Biochemist: The target is a fatty acid-binding protein from Plakobranchidae.

Target sequence: MDSSFIGSWKLDPSKNVGMEAFGKAMGLPPDQVENYNKLSYVVTMTQDGEKFTVSVDFAGAMPNRSYTMKLGETIDYNSAAGVTAKLTVTMDNGKVLETYENEEKKTKWTVQRSVAGNEMTAVTKLGDATLTQVLIKV

Starting binder: SFEELSEEARAIIELAKTYSDDPEVIKFLQELFARAEERGKYSEKEIRALRSVFLAIFFSSKGIPLPSP

Computed backbone of the complex, before any changes:
Amino acid sequence: MDSSFIGSWKLDPSKNVGMEAFGKAMGLPPDQVENYNKLSYVVTMTQDGEKFTVSVDFAGAMPNRSYTMKLGETIDYNSAAGVTAKLTVTMDNGKVLETYENEEKKTKWTVQRSVAGNEMTAVTKLGDATLTQVLIKV
Amino acid sequence: SFEELSEEARAIIELAKTYSDDPEVIKFLQELFARAEERGKYSEKEIRALRSVFLAIFFSSKGIPLPSP
């Protein structure tokens, strides 16, 4: 994993782009779109040799989550709600691509991450829906 | 209001019992509910937690984990 991604990153909800349209496309009730648009957490990325670890600190809003893997490896990923998905992480032109597939529901989505200075931009794509989020290095 | 938040919390707990396969989520919600009901109010942190868990459960029902880290 590119060293620019290593560190701790806090989601800045004020910089979300496309949340209303994304939430609507997902069928999320309008009041829950507002709650989603306010969600924040801290992501910590570390690396030891070929393995990297991603940890999410929800500051008590949900149980914390972490996973450890290699680039190109597919692992079982459990979200904070316990949903199992297959997760594969690759690098493409200095960007991180996370590919999630839920075999039971037959859904696929991706998150592409890029770093510029102290900002990480995360673009989530699910079908035609796109959500852009920005995390600030802390 | 407390009454509205109490109804919301109970609804989210029942939703979690139906759709979550993570017993830690159910335990987390039940403990939060018990503490807030005993105090007679919900803190801002507790309100955020209720709504964050609802989002996770909603996305789980669609086969999507909450936005990945």

Structural biologist: All the structures and binding effects here are computed, and only experiments could confirm them.

Biochemist: What happens when the binder takes phenylalanine 59 to methionine, in helix 3, together with proline 65 to isoleucine, in the tail loop?

Structural biologist: The starting binder has no reliable placement, so neither residue has known partners. The mutant scores below it and is equally hard to place, leaving no contacts to explain why.

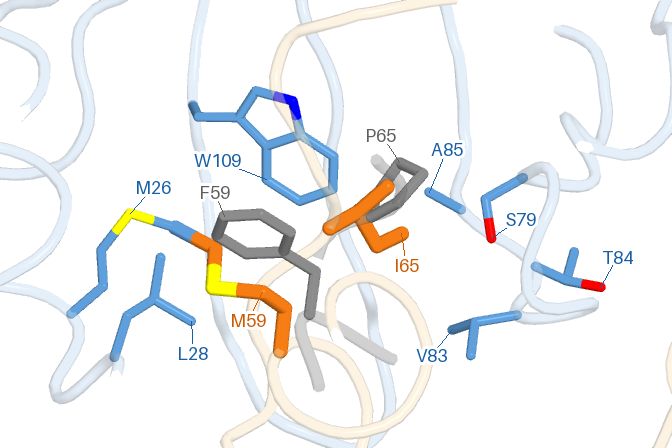
Proline 65 to isoleucine and phenylalanine 59 to methionine near target Met26, Leu28 and Trp109, with old side chains gray, new ones orange and target residues blue. These views use one predicted model apiece and draw its polar contacts as dashes; the description keeps to bonds found in a majority of the models.

Biochemist: And serine 68 to glycine, further along that unplaced tail?

Structural biologist: It scores above the start and becomes the parent sequence. The binder now docks convincingly, with the Gly68 backbone hydrogen-bonding to target Tyr41 and Arg113. Glycine's small size and flexibility probably let the main chain reach them.

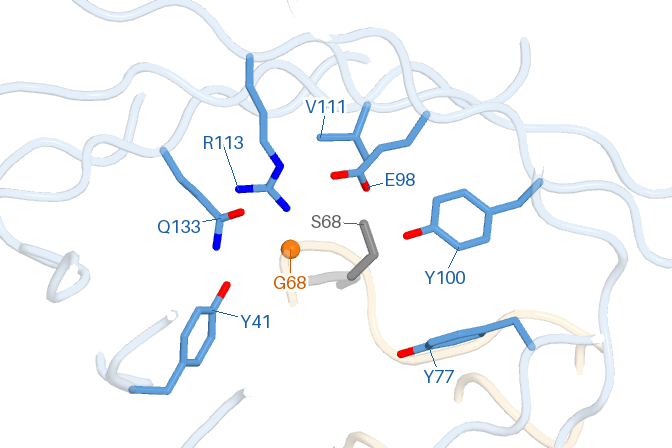
Serine 68 to glycine, with target Tyr41 and Arg113.

Biochemist: Binder Phe58, in helix 3, rests against target Met26, Gly27 and Leu28. What about phenylalanine 58 to histidine?

Structural biologist: That scores below the parent sequence, and the docking becomes uncertain again. A more polar ring may suit this greasy patch less well.

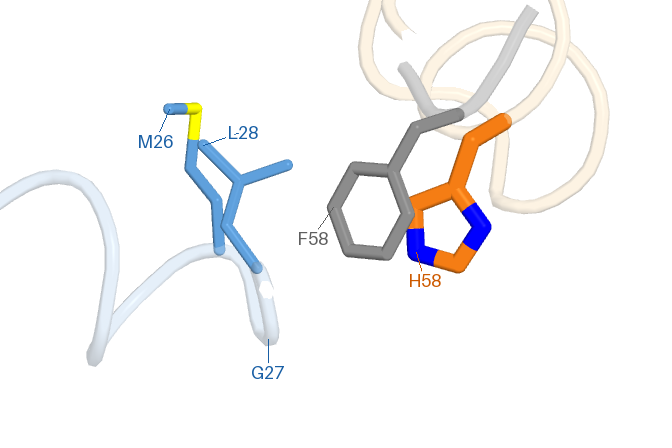
Phenylalanine 58 to histidine, with target Met26, Gly27 and Leu28.

Biochemist: The binder's terminal proline touches the target's Tyr41, Val56 and Phe58. How does proline 69 to threonine fare?

Structural biologist: The mutant scores above the parent sequence and replaces it. Thr69 keeps those neighbors and adds a backbone hydrogen bond to target Tyr77, perhaps because removing proline's ring frees the main chain. Elsewhere, binder Asp22 and Glu24 form salt bridges with target Arg65, which may also contribute.

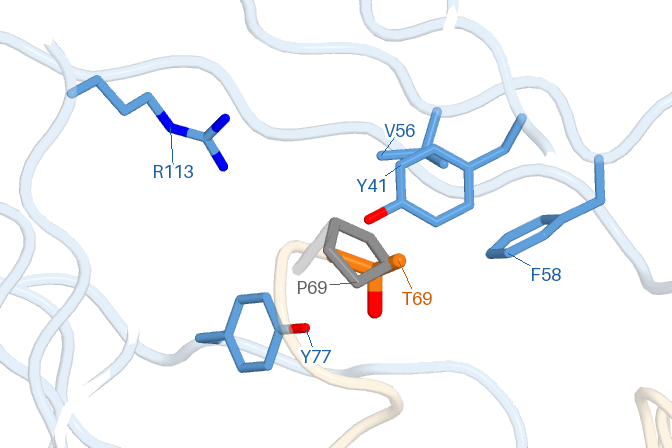
Proline 69 to threonine, with target Tyr41, Val56, Phe58 and Tyr77.

Biochemist: In helix 3, Leu55 meets target Leu28, Asn35 and Tyr36, while Phe58 covers the Met26 patch. What of leucine 55 to methionine with phenylalanine 58 to leucine?

Structural biologist: Together they score far below the parent sequence. Met55 loses target Leu28, and Leu58 shifts to target Pro29 and Gln32. Uncovering the hydrophobic patch is a plausible cost, but I cannot divide the blame between the substitutions.

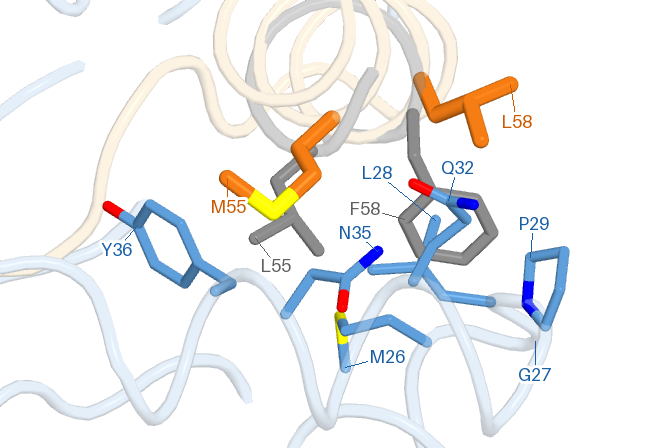
Leucine 55 to methionine and phenylalanine 58 to leucine, with target Met26, Leu28, Pro29, Gln32, Asn35 and Tyr36.

Biochemist: Suppose that same ring over target Met26, Gly27 and Leu28 changes alone, phenylalanine 58 to asparagine?

Structural biologist: It scores below the parent sequence. Asn58 reaches only Leu28, and the backbone of binder Pro67 loses its hydrogen bond to target Tyr41. The small amide seems to cover less surface without making up for it.

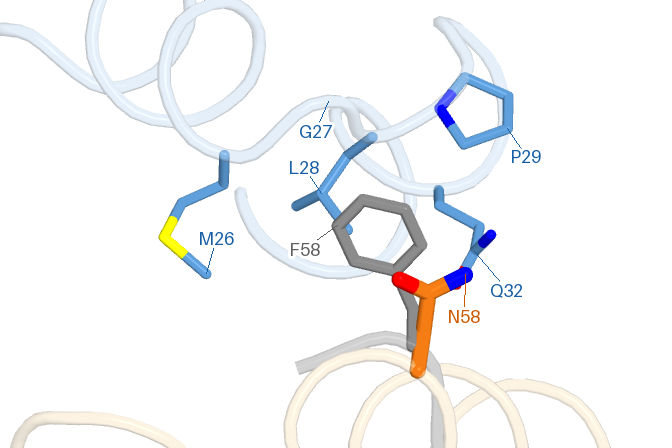
Phenylalanine 58 to asparagine, with target Met26, Gly27 and Leu28.

Biochemist: Binder Asp22, in a loop, pairs with target Arg65 and hydrogen-bonds to the backbone of target Ala81. Arg48, in helix 3, has no lasting partner. What do aspartate 22 to alanine and arginine 48 to tyrosine do?

Structural biologist: This mutant scores above the parent sequence, and both substitutions carry forward. Ala22 gives up the polar bonds but still touches Ala81. Tyr48 lies against target Ala61 and hydrogen-bonds to the backbone of target Ser40. That new foothold could outweigh the lost salt bridge, though neither change is assessed alone.

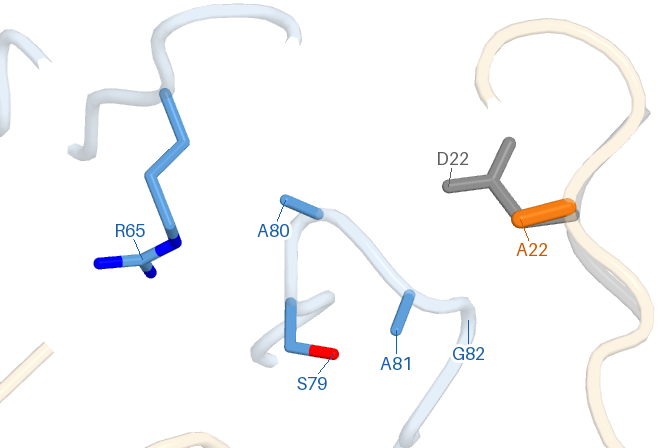
Aspartate 22 to alanine, with target Arg65 and Ala81.

Biochemist: Binder Phe58 now touches target Pro29 too. How does phenylalanine 58 to asparagine fare in this background?

Structural biologist: Here it scores level with the parent sequence, which stays. Asn58 retains target Leu28 and hydrogen-bonds to target Gln32, as does the backbone of binder Leu55. Those bonds may offset the lost packing, so the ring's value appears to depend on context.

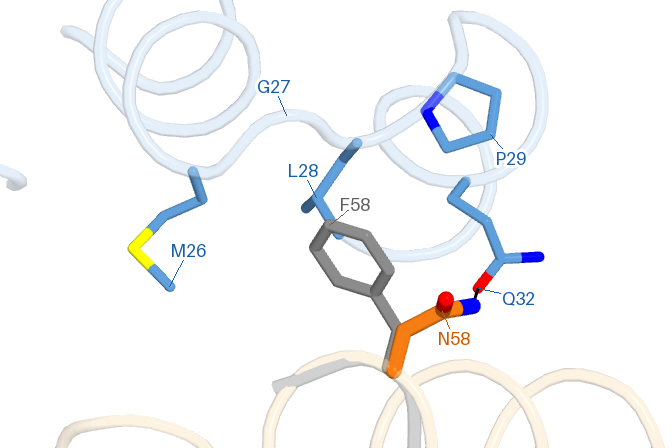
Phenylalanine 58 to asparagine, with target Met26, Leu28, Pro29 and Gln32.

Biochemist: Nearby in helix 3, Phe54 leans on target Gln32. What about phenylalanine 54 to leucine?

Structural biologist: The two score about alike, so the substitution is not kept. Leu54 also touches Gln32, suggesting that this contact needs no aromatic ring.

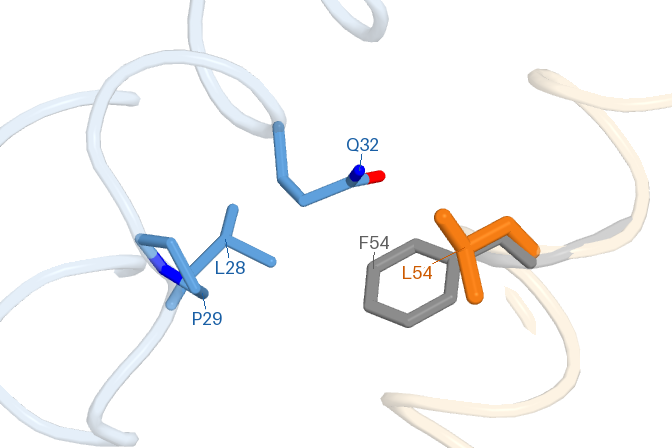
Phenylalanine 54 to leucine, with target Leu28, Pro29 and Gln32.

Biochemist: In helix 2, Phe28 sits against target Ala61 and Met62. And phenylalanine 28 to tyrosine?

Structural biologist: That scores far below the parent sequence. Tyr28 has no stable contact with the target, and binder Ser20, Ala22 and Val25 lose contacts too. The added hydroxyl may be hard to accommodate in a snug, nonpolar spot, displacing this side of the binder.

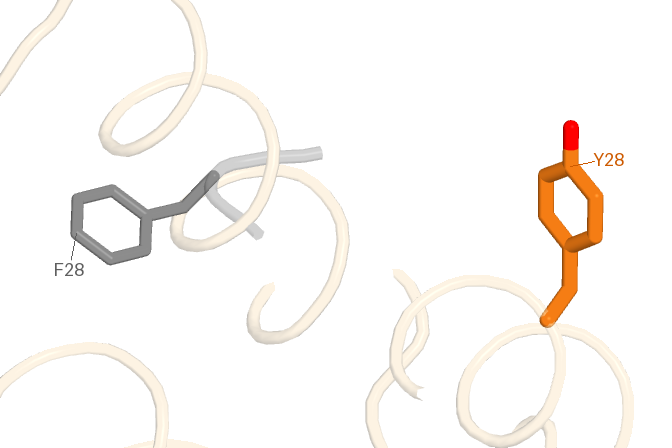
Phenylalanine 28 to tyrosine, with the old binder overlaid on the new pose and no target residue near enough to draw.

Biochemist: Val25, in the same helix, touches target Pro63. What comes of valine 25 to leucine?

Structural biologist: It scores above the parent sequence and takes its place. Leu25 contacts target Ala81 instead, while binder Ser20 loses its hydrogen bond to that residue's backbone. Leucine's longer reach may fit this loop better, and it generally favors helices more than valine does.

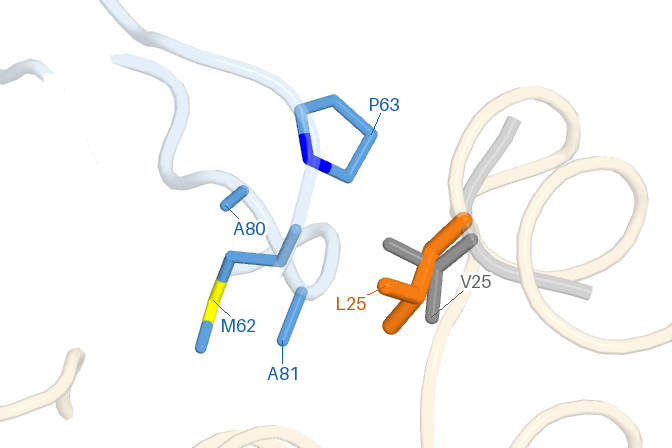
Valine 25 to leucine, with target Pro63 and Ala81.

Biochemist: Returning to the ring beside target Gln32, what about phenylalanine 54 to lysine?

Structural biologist: The mutant scores on a par with the parent sequence, which is retained. Lys54 still lies against Gln32, presumably through its carbon chain, so even a charge seems tolerated here.

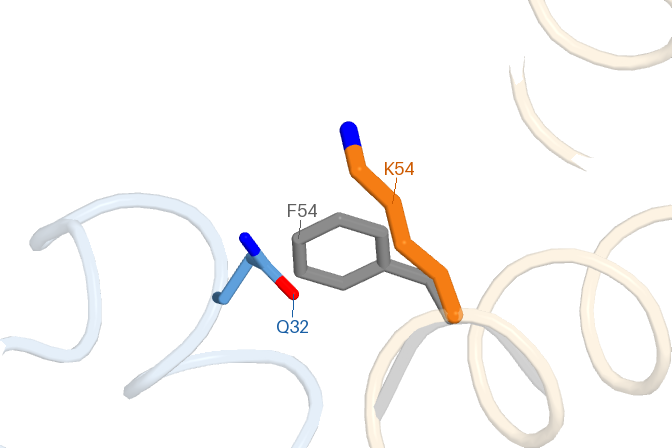
Phenylalanine 54 to lysine, with target Gln32.

Biochemist: Arg51, in helix 3, rests on target Asn35. How about arginine 51 to histidine?

Structural biologist: It scores about the same and is set aside. His51 keeps the contact and adds a hydrogen bond to Asn35, while binder Pro67 loses target Tyr36. A new hydrogen bond may gain little when it replaces bonds to water.

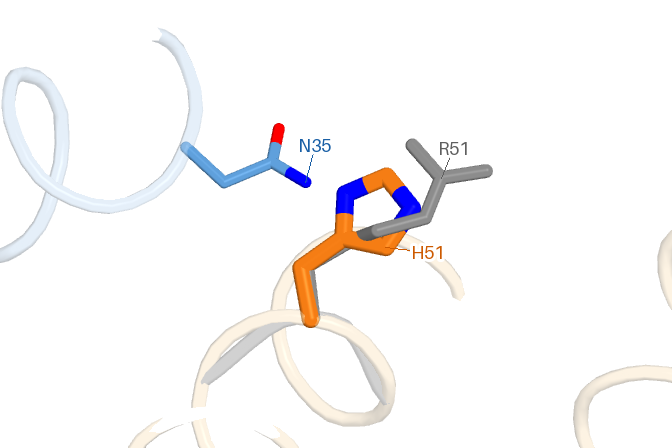
Arginine 51 to histidine, with target Asn35.

Biochemist: In the tail, Leu66 touches target Leu39 and Met62. What does leucine 66 to isoleucine do?

Structural biologist: Again the mutant scores level, and the parent sequence stands. Ile66 keeps Leu39 but not Met62; similar hydrophobic bulk apparently suffices.

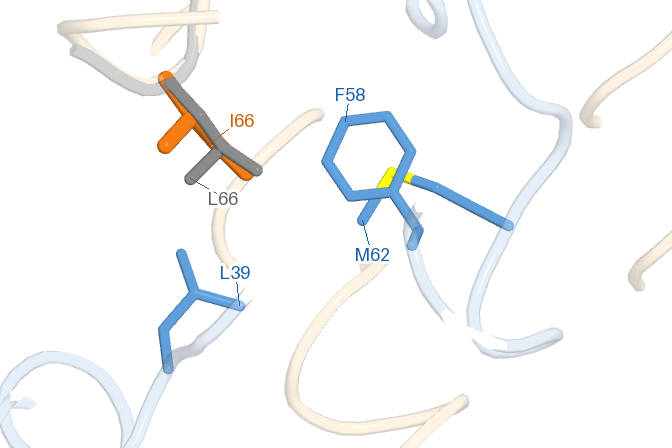
Leucine 66 to isoleucine, with target Leu39, Phe58 and Met62.

Biochemist: Its neighbor Pro65 nestles against target Tyr77 and Trp109. And proline 65 to leucine?

Structural biologist: It scores below the parent sequence. Leu65 keeps both partners and adds target Ser79, Val83 and Tyr100, but several helix 3 contacts disappear. Proline's rigidity may position the tail better than extra bulk does. That would fit the earlier isoleucine mutant, although it carries another substitution.

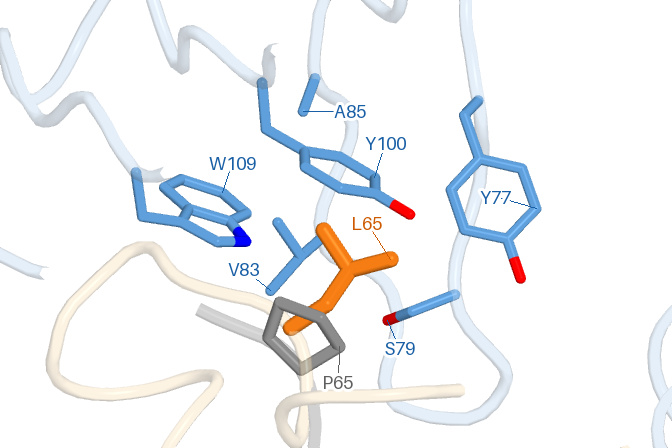
Proline 65 to leucine, with target Tyr77, Ser79, Val83, Tyr100 and Trp109.

Biochemist: Ala49, in helix 3, touches target Ala61. What about alanine 49 to tryptophan?

Structural biologist: The mutant scores far below the parent sequence. Trp49 contacts target Gly60 and Ala61 and hydrogen-bonds to the backbone of target Ala59, but binder Ala22, Glu24 and Phe28 lose contacts. The large ring probably pushes the neighboring surfaces apart.

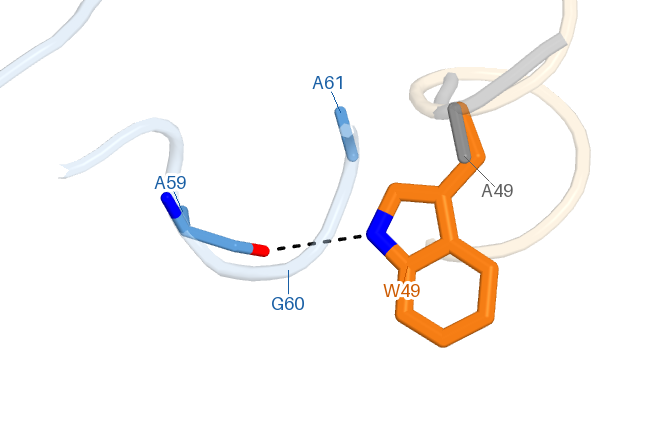
Alanine 49 to tryptophan, with target Ala59, Gly60 and Ala61.

Biochemist: Which design comes out best overall?

Structural biologist: The one combining serine 68 to glycine, proline 69 to threonine, aspartate 22 to alanine, arginine 48 to tyrosine and valine 25 to leucine. It scores far above the start, with a confidently predicted interface.

Final binder: SFEELSEEARAIIELAKTYSDAPELIKFLQELFARAEERGKYSEKEIYALRSVFLAIFFSSKGIPLPGT

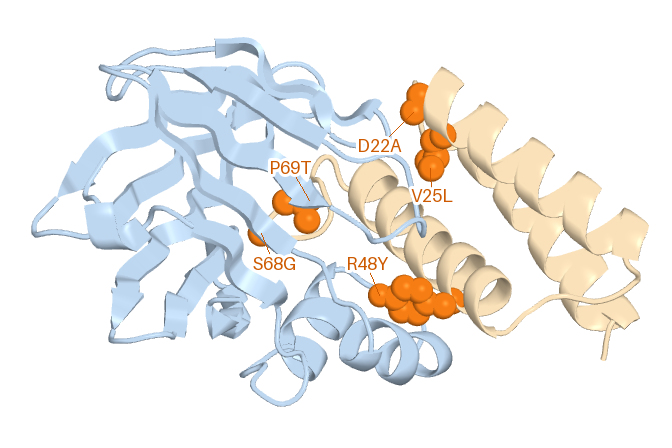
The final complex, with the target pale blue, the binder pale orange and side chains that differ from the start as orange spheres.

Biochemist: So what does this target want from a binder?

Structural biologist: The predictions favor a tail with proline at 65 against target Tyr77 and Trp109, leucine or isoleucine at 66, and glycine at 68 and threonine at 69, whose backbones bond to target Arg113 and Tyr77. In helix 3, they favor hydrophobic Leu55, Phe58 and Phe59 over the target surface around Met26, Leu28 and Tyr36, though asparagine can serve at 58 in one background.

Along the target's Gly60 to Pro63 loop, they favor binder Phe28, a small Ala49 and Tyr48, the last assessed only together with Ala22. Binder Leu25 suits target Ala81, while positions 51 and 54 appear forgiving. The substitutions to avoid are tyrosine at 28, tryptophan at 49, leucine at 65, histidine at 58, and methionine at 55 paired with leucine at 58.